# Exploring a minibinder against PilT

The target is the twitching motility protein PilT from Peptostreptococcaceae, or possibly one domain of it.

Target sequence: MVKLLIGEAGSGKTKAMIQMANESIELVKGELVYIESSSKHMHQLHRDIRFISTQDFNLDTFSSIYGFICGLVSENYDIEKIFIDGLDKIINPLSADLISFIDGIDKLSDKHEFEIIISASIYDQAVLEKVQKYSHNYEKVSL

Starting minibinder: MTRFEAILEYLIEDGNKKELEAFLAGFLYGFKRYNPEKEDEELDEAALKAIAYAIYAFIRKKEQ

Modelled complex:
């Protein structure tokens, strides 16, 4: 299952993502992974959450993020939730290919029984509207 | 079929080089994380097994 947190820069998406990740530690039996483009927020995460910087693996395209997640879950069956914070900072700019990426991730996560929560700022209104019509688990973060 | 085999065959069918490169990085990262006590030689063997399976799956797909 894919869950999207969409909002403008400074809307509190990172705070919400960190809070959800930390709260999930008490609810899940498996592992939690948190993916971000930097390590600035690593200290705010519970120590049992596996932090991954996309820069350490040169993950800067939809294909590279998708392939990396496929690799993670192919050997570790204990991963229950993956958080991707700031997808627009990882892949800049976000294109309409975002829809195909979300579809691929949704199918992957459903087949292998884990959840992915993605935060992003989407500034292109046409892309935003497509995401809103496509996603069943869209949430808008506003302040 | 294992989860590893199912995912890798899907990625080979998709034919995206970037996906396959990143898959290996994620697999080896997860393997090392899941088996932190294993030697570097065992990590190398896991990588070779992944490559061998990819070659095998590619050959089987071509024969179809």
């Amino acid at each position: 299952m894919v869950k999207l947190l969409i909002g403008e820069a400074g809307s509190g998406k990172t705070k919400a993502m960190i809070q959800m990740a930390n709260e999930s530690i008490e609810l899940v039996k498996g592992e939690l992974v948190y993916i971000e483009s930097s390590s600035k927020h690593m200290h705010q995460l519970h120590r049992d959450i596996r932090f991954i910087s996309t820069q350490d693996f040169n993950l800067d395209t939809f294909s590279s993020i998708y392939g990396f997640i496929c690799g993670l879950v192919s050997e570790n069956y204990d991963i229950e939730k993956i958080f991707i914070d700031g997808l627009d900072k990882i892949i800049n700019p976000l294109s309409a290919d975002l829809i195909s990426f979300i579809d691929g991730i949704d199918k992957l996560s459903d087949k292998h029984e884990f959840e992915i929560i993605i935060s992003a700022s989407i500034y292109d209104q046409a892309v935003l509207e497509k995401v809103q019509k496509y996603s069943h688990n869209y949430e808008k973060v506003s302040l | 079929m294992t989860r590893f085999e199912a995912i890798l065959e899907y990625l080979i069918e998709d034919g995206n080089k970037k996906e396959l490169e990143a898959f290996l990085a994620g697999f080896l990262y997860g393997f090392k994380r899941y088996n932190p006590e294993k030697e570097d030689e065992e990590l190398d063997e896991a990588a070779l097994k992944a490559i061998a399976y990819a070659i095998y799956a590619f050959i089987r797909k071509k024969e179809q």

All structures and binding effects described here were computed, not measured.

## Round 1

Mutating binder Phe23 to Tyr was expected to reduce affinity greatly. Phe23, in helix 2, had nestled against target Cys70, Gly71 and Ser74, with a backbone hydrogen bond to Gly67. The variant had no reliable pose, perhaps because this snug site could not accommodate a hydroxyl.

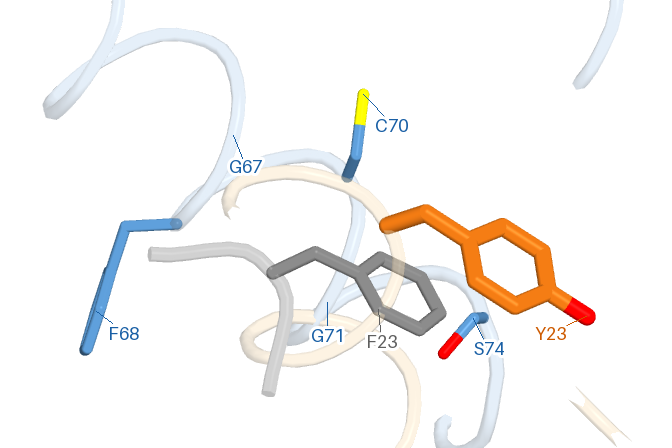
Phe23 to Tyr, overlaid on the earlier pose near target Gly67, Cys70, Gly71 and Ser74, with the old side chain gray, the new orange and the target blue. Here and below, any dashes link polar atoms that lie close in one sampled model; the text follows the consensus of the predictions, so the two can differ.

## Round 2

Binder Ile7 to Leu with Glu19 to Met left predicted affinity about the same, so the starting design remained the running best. In helix 1, Leu7 kept target Cys70 and Ser74 but lost Leu108 and His112. In helix 2, Met19 lay against target Ser63 and Tyr66 as glutamate had, suggesting that charge was dispensable there.

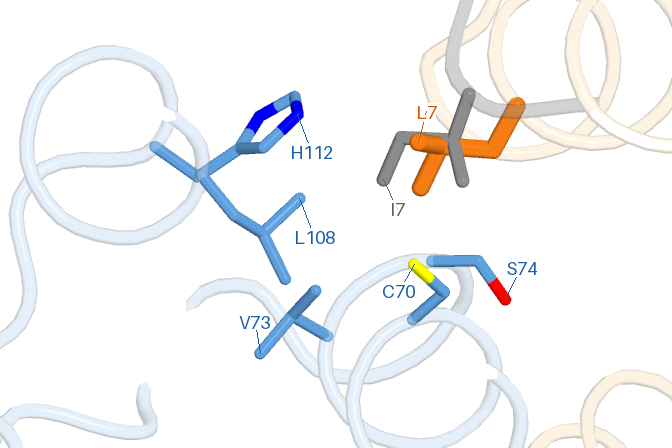
Ile7 to Leu beside target Cys70, Ser74, Leu108 and His112.

## Round 3

The calculation strongly disfavored binder Ile7 to Met with Phe23 to Asn. No dependable pose emerged. A small polar amide would probably replace the ring poorly over target Cys70 and Gly71, but Met7 may also have contributed.

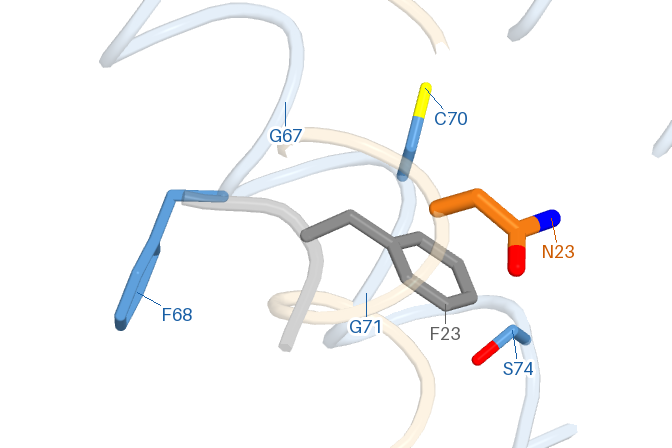
Phe23 to Asn, overlaid on the earlier pose near target Gly67, Cys70, Gly71 and Ser74.

## Round 4

Binder Phe23 to Leu with Tyr34 to Leu was expected to reduce affinity sharply. The variant could not be placed with confidence. Tyr34, late in helix 2, had only grazed target Asn76, so suspicion fell on the loss of Phe23's flat ring, though the pair could not be separated.

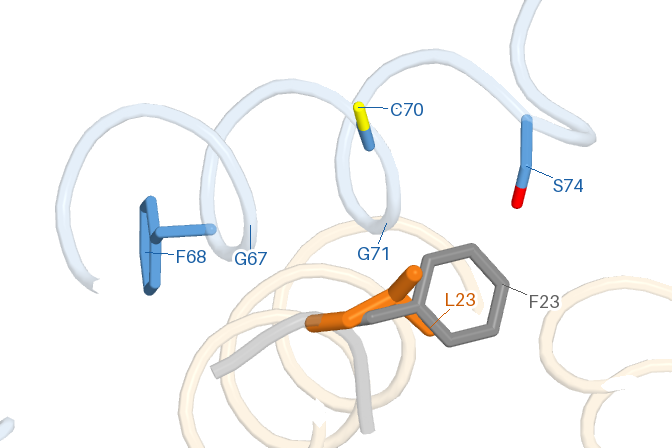
Phe23 to Leu beside target Gly67, Cys70, Gly71 and Ser74.

## Round 5

Binder Tyr29 to Thr with Arg33 to Gln was heavily disfavored by the calculation. In helix 2, Tyr29 had covered hydrophobic target residues Ile52, Phe57 and Leu72, while Arg33 sat against the like-charged target Arg50. The variant's pose was uncertain, plausibly because threonine was too short to cover that patch.

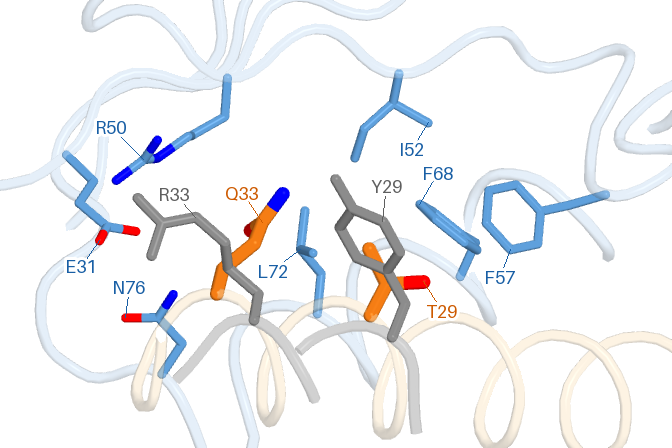
Tyr29 to Thr and Arg33 to Gln near target Arg50, Ile52, Phe57 and Leu72.

## Round 6

Changing binder Lys18 to Glu made no appreciable difference to predicted affinity and was not kept. Early in helix 2, the glutamate retained lysine's contacts with target Ser63 and Ser64 and added a hydrogen bond to Thr61. Repulsion from nearby target Asp60 may have offset that gain.

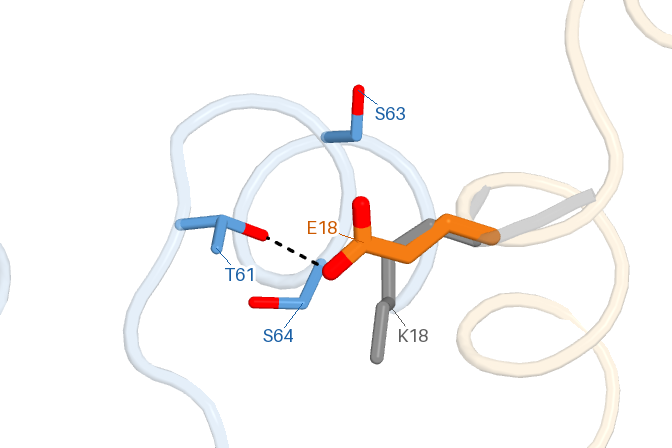
Lys18 to Glu beside target Thr61, Ser63 and Ser64.

## Round 7

A large reduction in affinity was expected for binder Phe31 to Glu. The ring, in helix 2, had rested on target Glu75. Glutamate kept the contact but brought two negative charges together, a likely cause of the penalty.

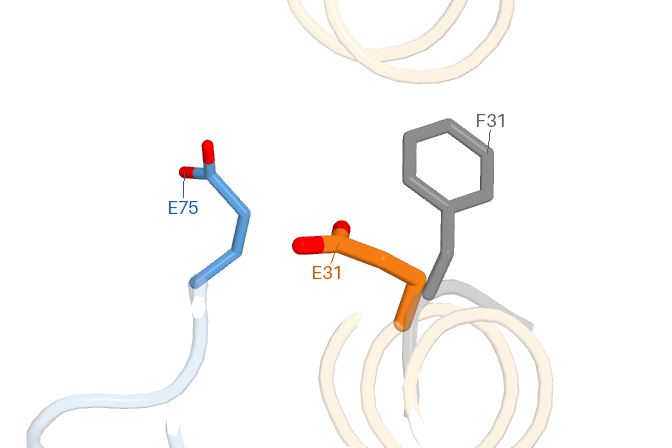
Phe31 to Glu beside target Glu75.

## Round 8

Binder Glu19 to Asn was expected to reduce affinity substantially. Asparagine hydrogen-bonded to target Ser63 but no longer touched Tyr66. Glutamate and methionine had each spanned both residues, so reach seemed more valuable than the new bond.

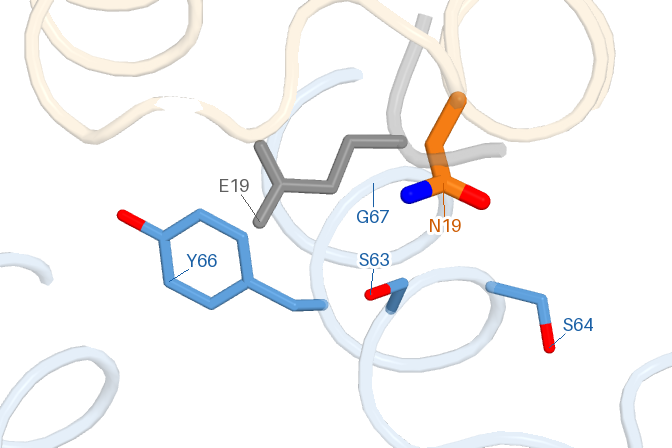
Glu19 to Asn near target Ser63 and Tyr66.

## Round 9

Binder Gly30 to Met with Arg33 to Gln was expected to enhance affinity and became the running best. Gly30, in helix 2, had scarcely reached target Leu72, whereas methionine lay against Arg50, Leu72, Glu75 and Asn76. Neutral Gln33 only brushed target Arg50, ending the close approach of like charges. Filling space and relieving repulsion could each have helped.

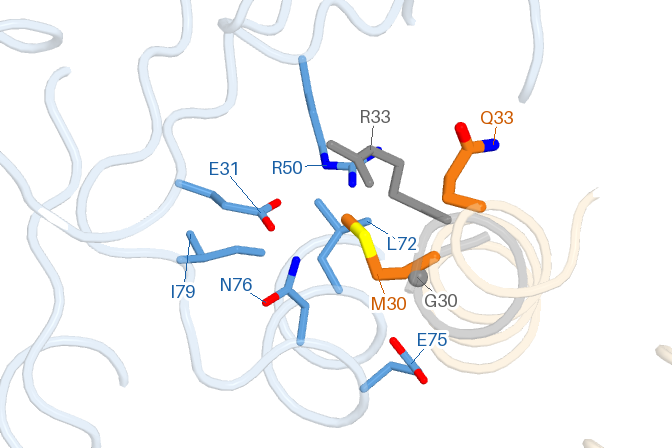
Gly30 to Met and Arg33 to Gln near target Arg50, Leu72, Glu75 and Asn76.

## Round 10

Against the new running best, the calculation strongly disfavored binder Lys18 to Ser with Glu19 to Leu. Lys18 had here touched target Thr61, Ser63 and Ser64, but serine made only glancing contact with Ser63. Leu19 kept target Tyr66 and added Gly67 while losing Ser63. Together they may have left Ser63 too poorly covered.

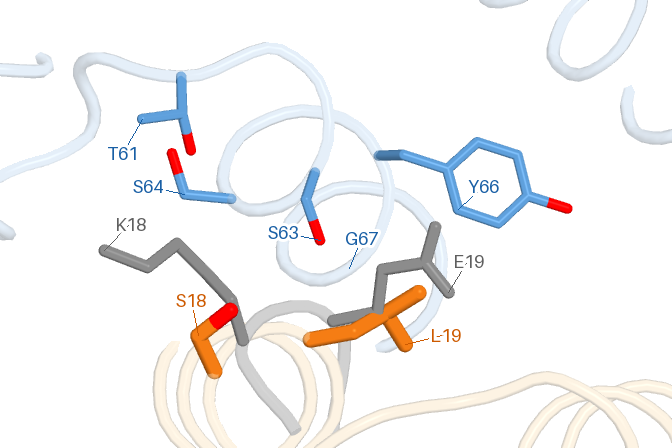
Lys18 to Ser and Glu19 to Leu near target Thr61, Ser63, Ser64, Tyr66 and Gly67.

## Round 11

Mutating binder Arg3 to Ile was expected to reduce affinity. At the start of helix 1, arginine had hydrogen-bonded to the backbones of target Val73 and His112 and leaned on Tyr77. Isoleucine, short and without side-chain donors, held no lasting contact. Binder Phe4 and Ile7 also lost contacts, suggesting that Arg3 anchored the helix.

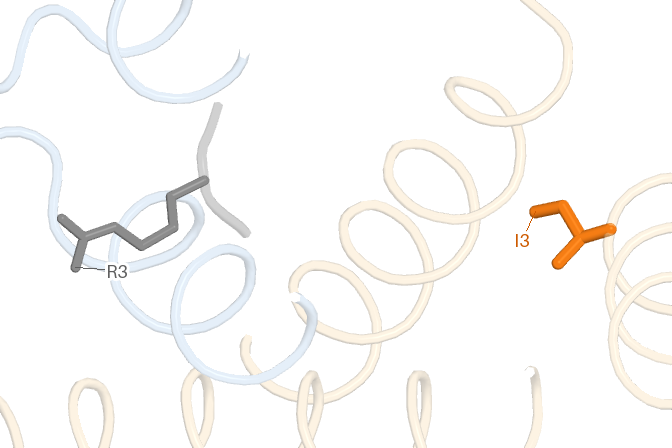
Arg3 to Ile, with the old binder overlaid on the new pose and no target residue close enough to draw.

## Round 12

The calculation favored binder Tyr34 to Arg, which joined the running best. By now Tyr34 had been hydrogen-bonding to target Glu31 and Asn76. Arginine gave up those bonds, stayed against target Glu75 and Asn76, and formed both a salt bridge to Glu75 and a hydrogen bond to its backbone. These apparently outweighed the nearby positive charge of target Arg50.

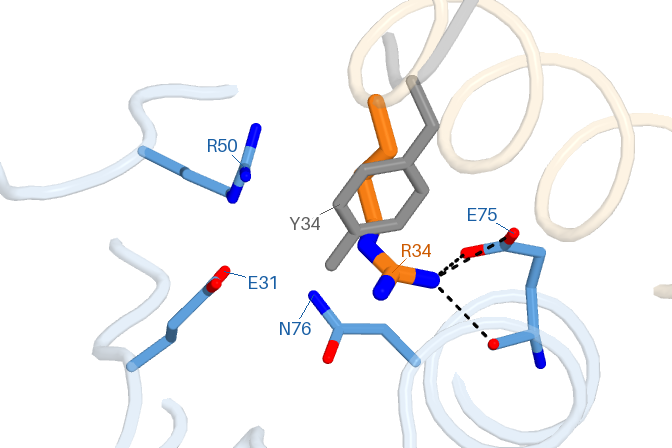
Tyr34 to Arg among target Glu31, Arg50, Glu75 and Asn76.

## Round 13

Binder Gly26 to Phe was expected to reduce affinity severely. Midway along helix 2, glycine had lightly touched target Phe68, Gly71 and Leu72. The ring reached target Phe57, Leu59 and Phe68, but binder Ala22 and Ala25 lost Phe68, and binder Phe27 lost Gly71. The added bulk probably wedged the helices apart.

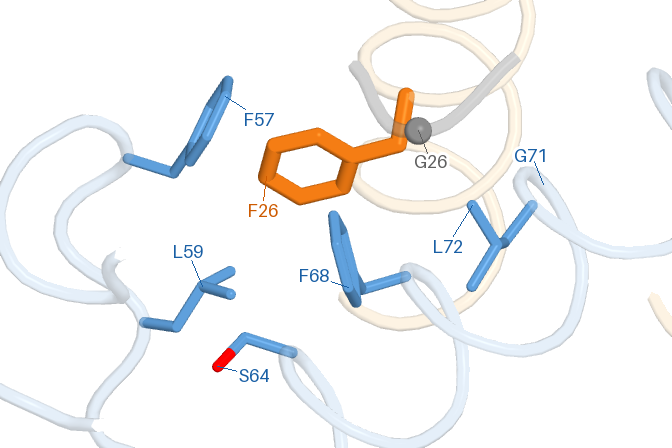
Gly26 to Phe near target Phe57, Leu59, Phe68, Gly71 and Leu72.

## Round 14

For binder Arg3 to Glu, the calculation predicted a steep reduction in affinity. Glutamate kept no stable contact, and binder Ile7 came away from target Leu108 and His112. Like isoleucine, its side chain could not donate hydrogen bonds to the target backbone, which may explain both results.

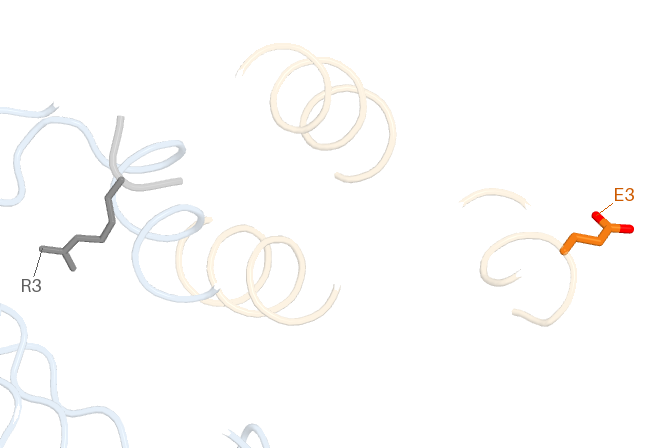
Arg3 to Glu, with the old binder overlaid on the new pose and no target residue within drawing range.

## Round 15

Binder Gly26 to Asn was strongly disfavored by the calculation. It yielded no trustworthy pose. Together with the phenylalanine result, this suggested that the space facing target Phe68, Gly71 and Leu72 was too tight even for a modest side chain.

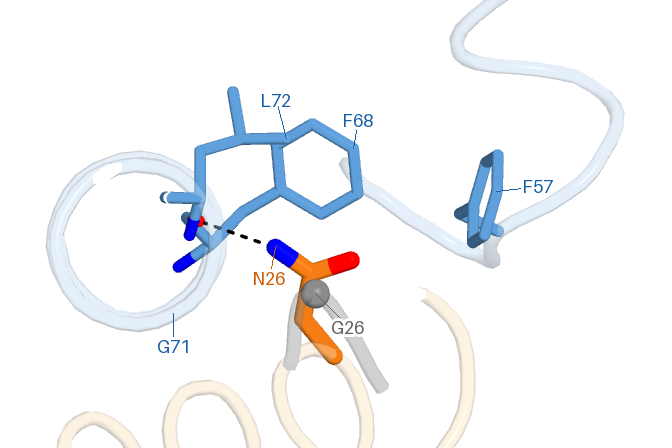
Gly26 to Asn near target Phe57, Phe68, Gly71 and Leu72.

## Round 16

Shortening binder Glu19 to Asp was expected to reduce affinity considerably. Like asparagine, aspartate hydrogen-bonded to target Ser63 and lost Tyr66. Because the charge was unchanged, length again appeared to matter.

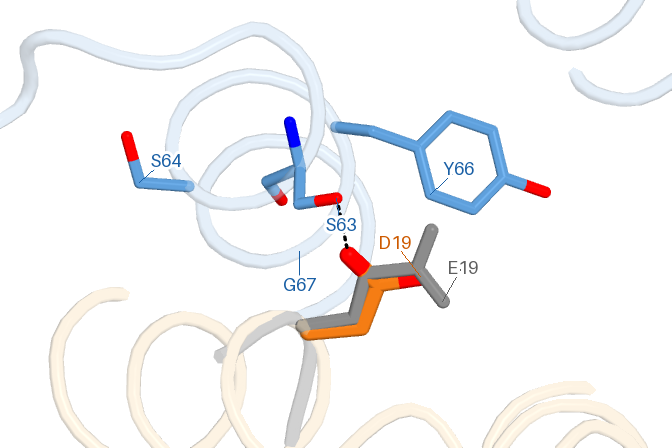
Glu19 to Asp near target Ser63 and Tyr66.

## Round 17

Binder Lys18 to Glu, tried on the updated running best, was expected to enhance affinity and was kept. Glutamate again added a hydrogen bond to target Thr61, retained Ser63 and Ser64, and sat near Asp60. Binder Leu11 also regained target Cys70. The local contacts matched round 6 and did not explain the different outcome.

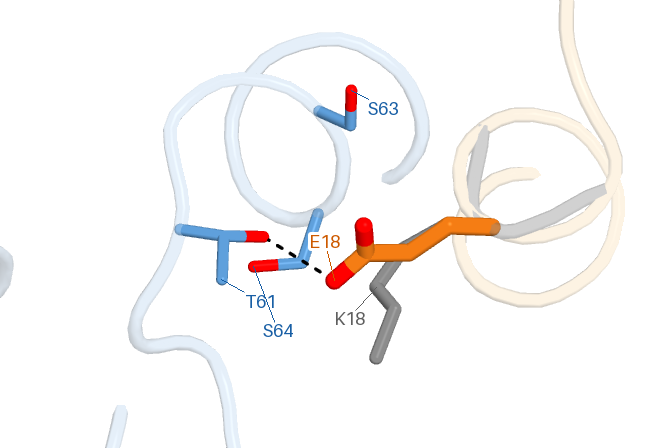
Lys18 to Glu beside target Thr61, Ser63 and Ser64.

## What this target wants from a binder

The best design combined Lys18 to Glu, Gly30 to Met, Arg33 to Gln and Tyr34 to Arg. It had a confidently modelled interface and was strongly favored over the start.

Final sequence: MTRFEAILEYLIEDGNKEELEAFLAGFLYMFKQRNPEKEDEELDEAALKAIAYAIYAFIRKKEQ

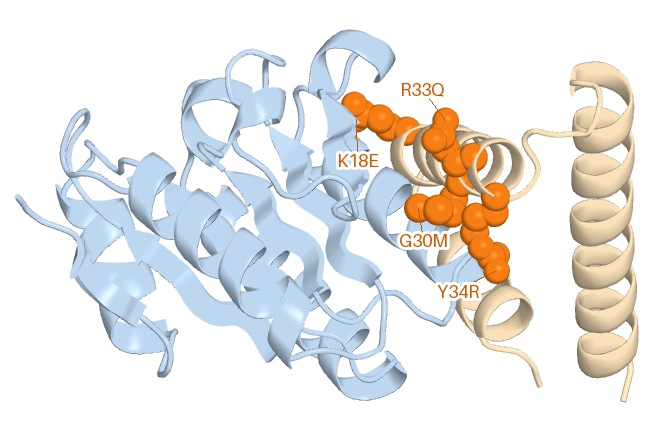
The final complex, with the target pale blue, the binder pale orange and the mutated side chains as orange spheres.

At the center, the predictions favored binder Phe23 over target Cys70 and Gly71, with glycine at binder position 26 allowing a close approach. They also favored keeping binder Tyr29 on the target's Ile52, Phe57 and Leu72 patch, though it was changed only in a pair.

Toward the edges, they favored binder Arg3 donating hydrogen bonds to the target backbone, and a long, unbranched side chain at position 19 spanning target Ser63 and Tyr66. Near target Glu75, binder Met30 and Gln33 were favored as a pair, and Arg34 supplied a complementary charge. Binder Glu18 reached target Thr61 but was favored only in the later design.

The calculation argued against replacing binder Phe23 or Arg3, adding bulk at position 26, shortening position 19, or placing an acid at position 31 opposite target Glu75.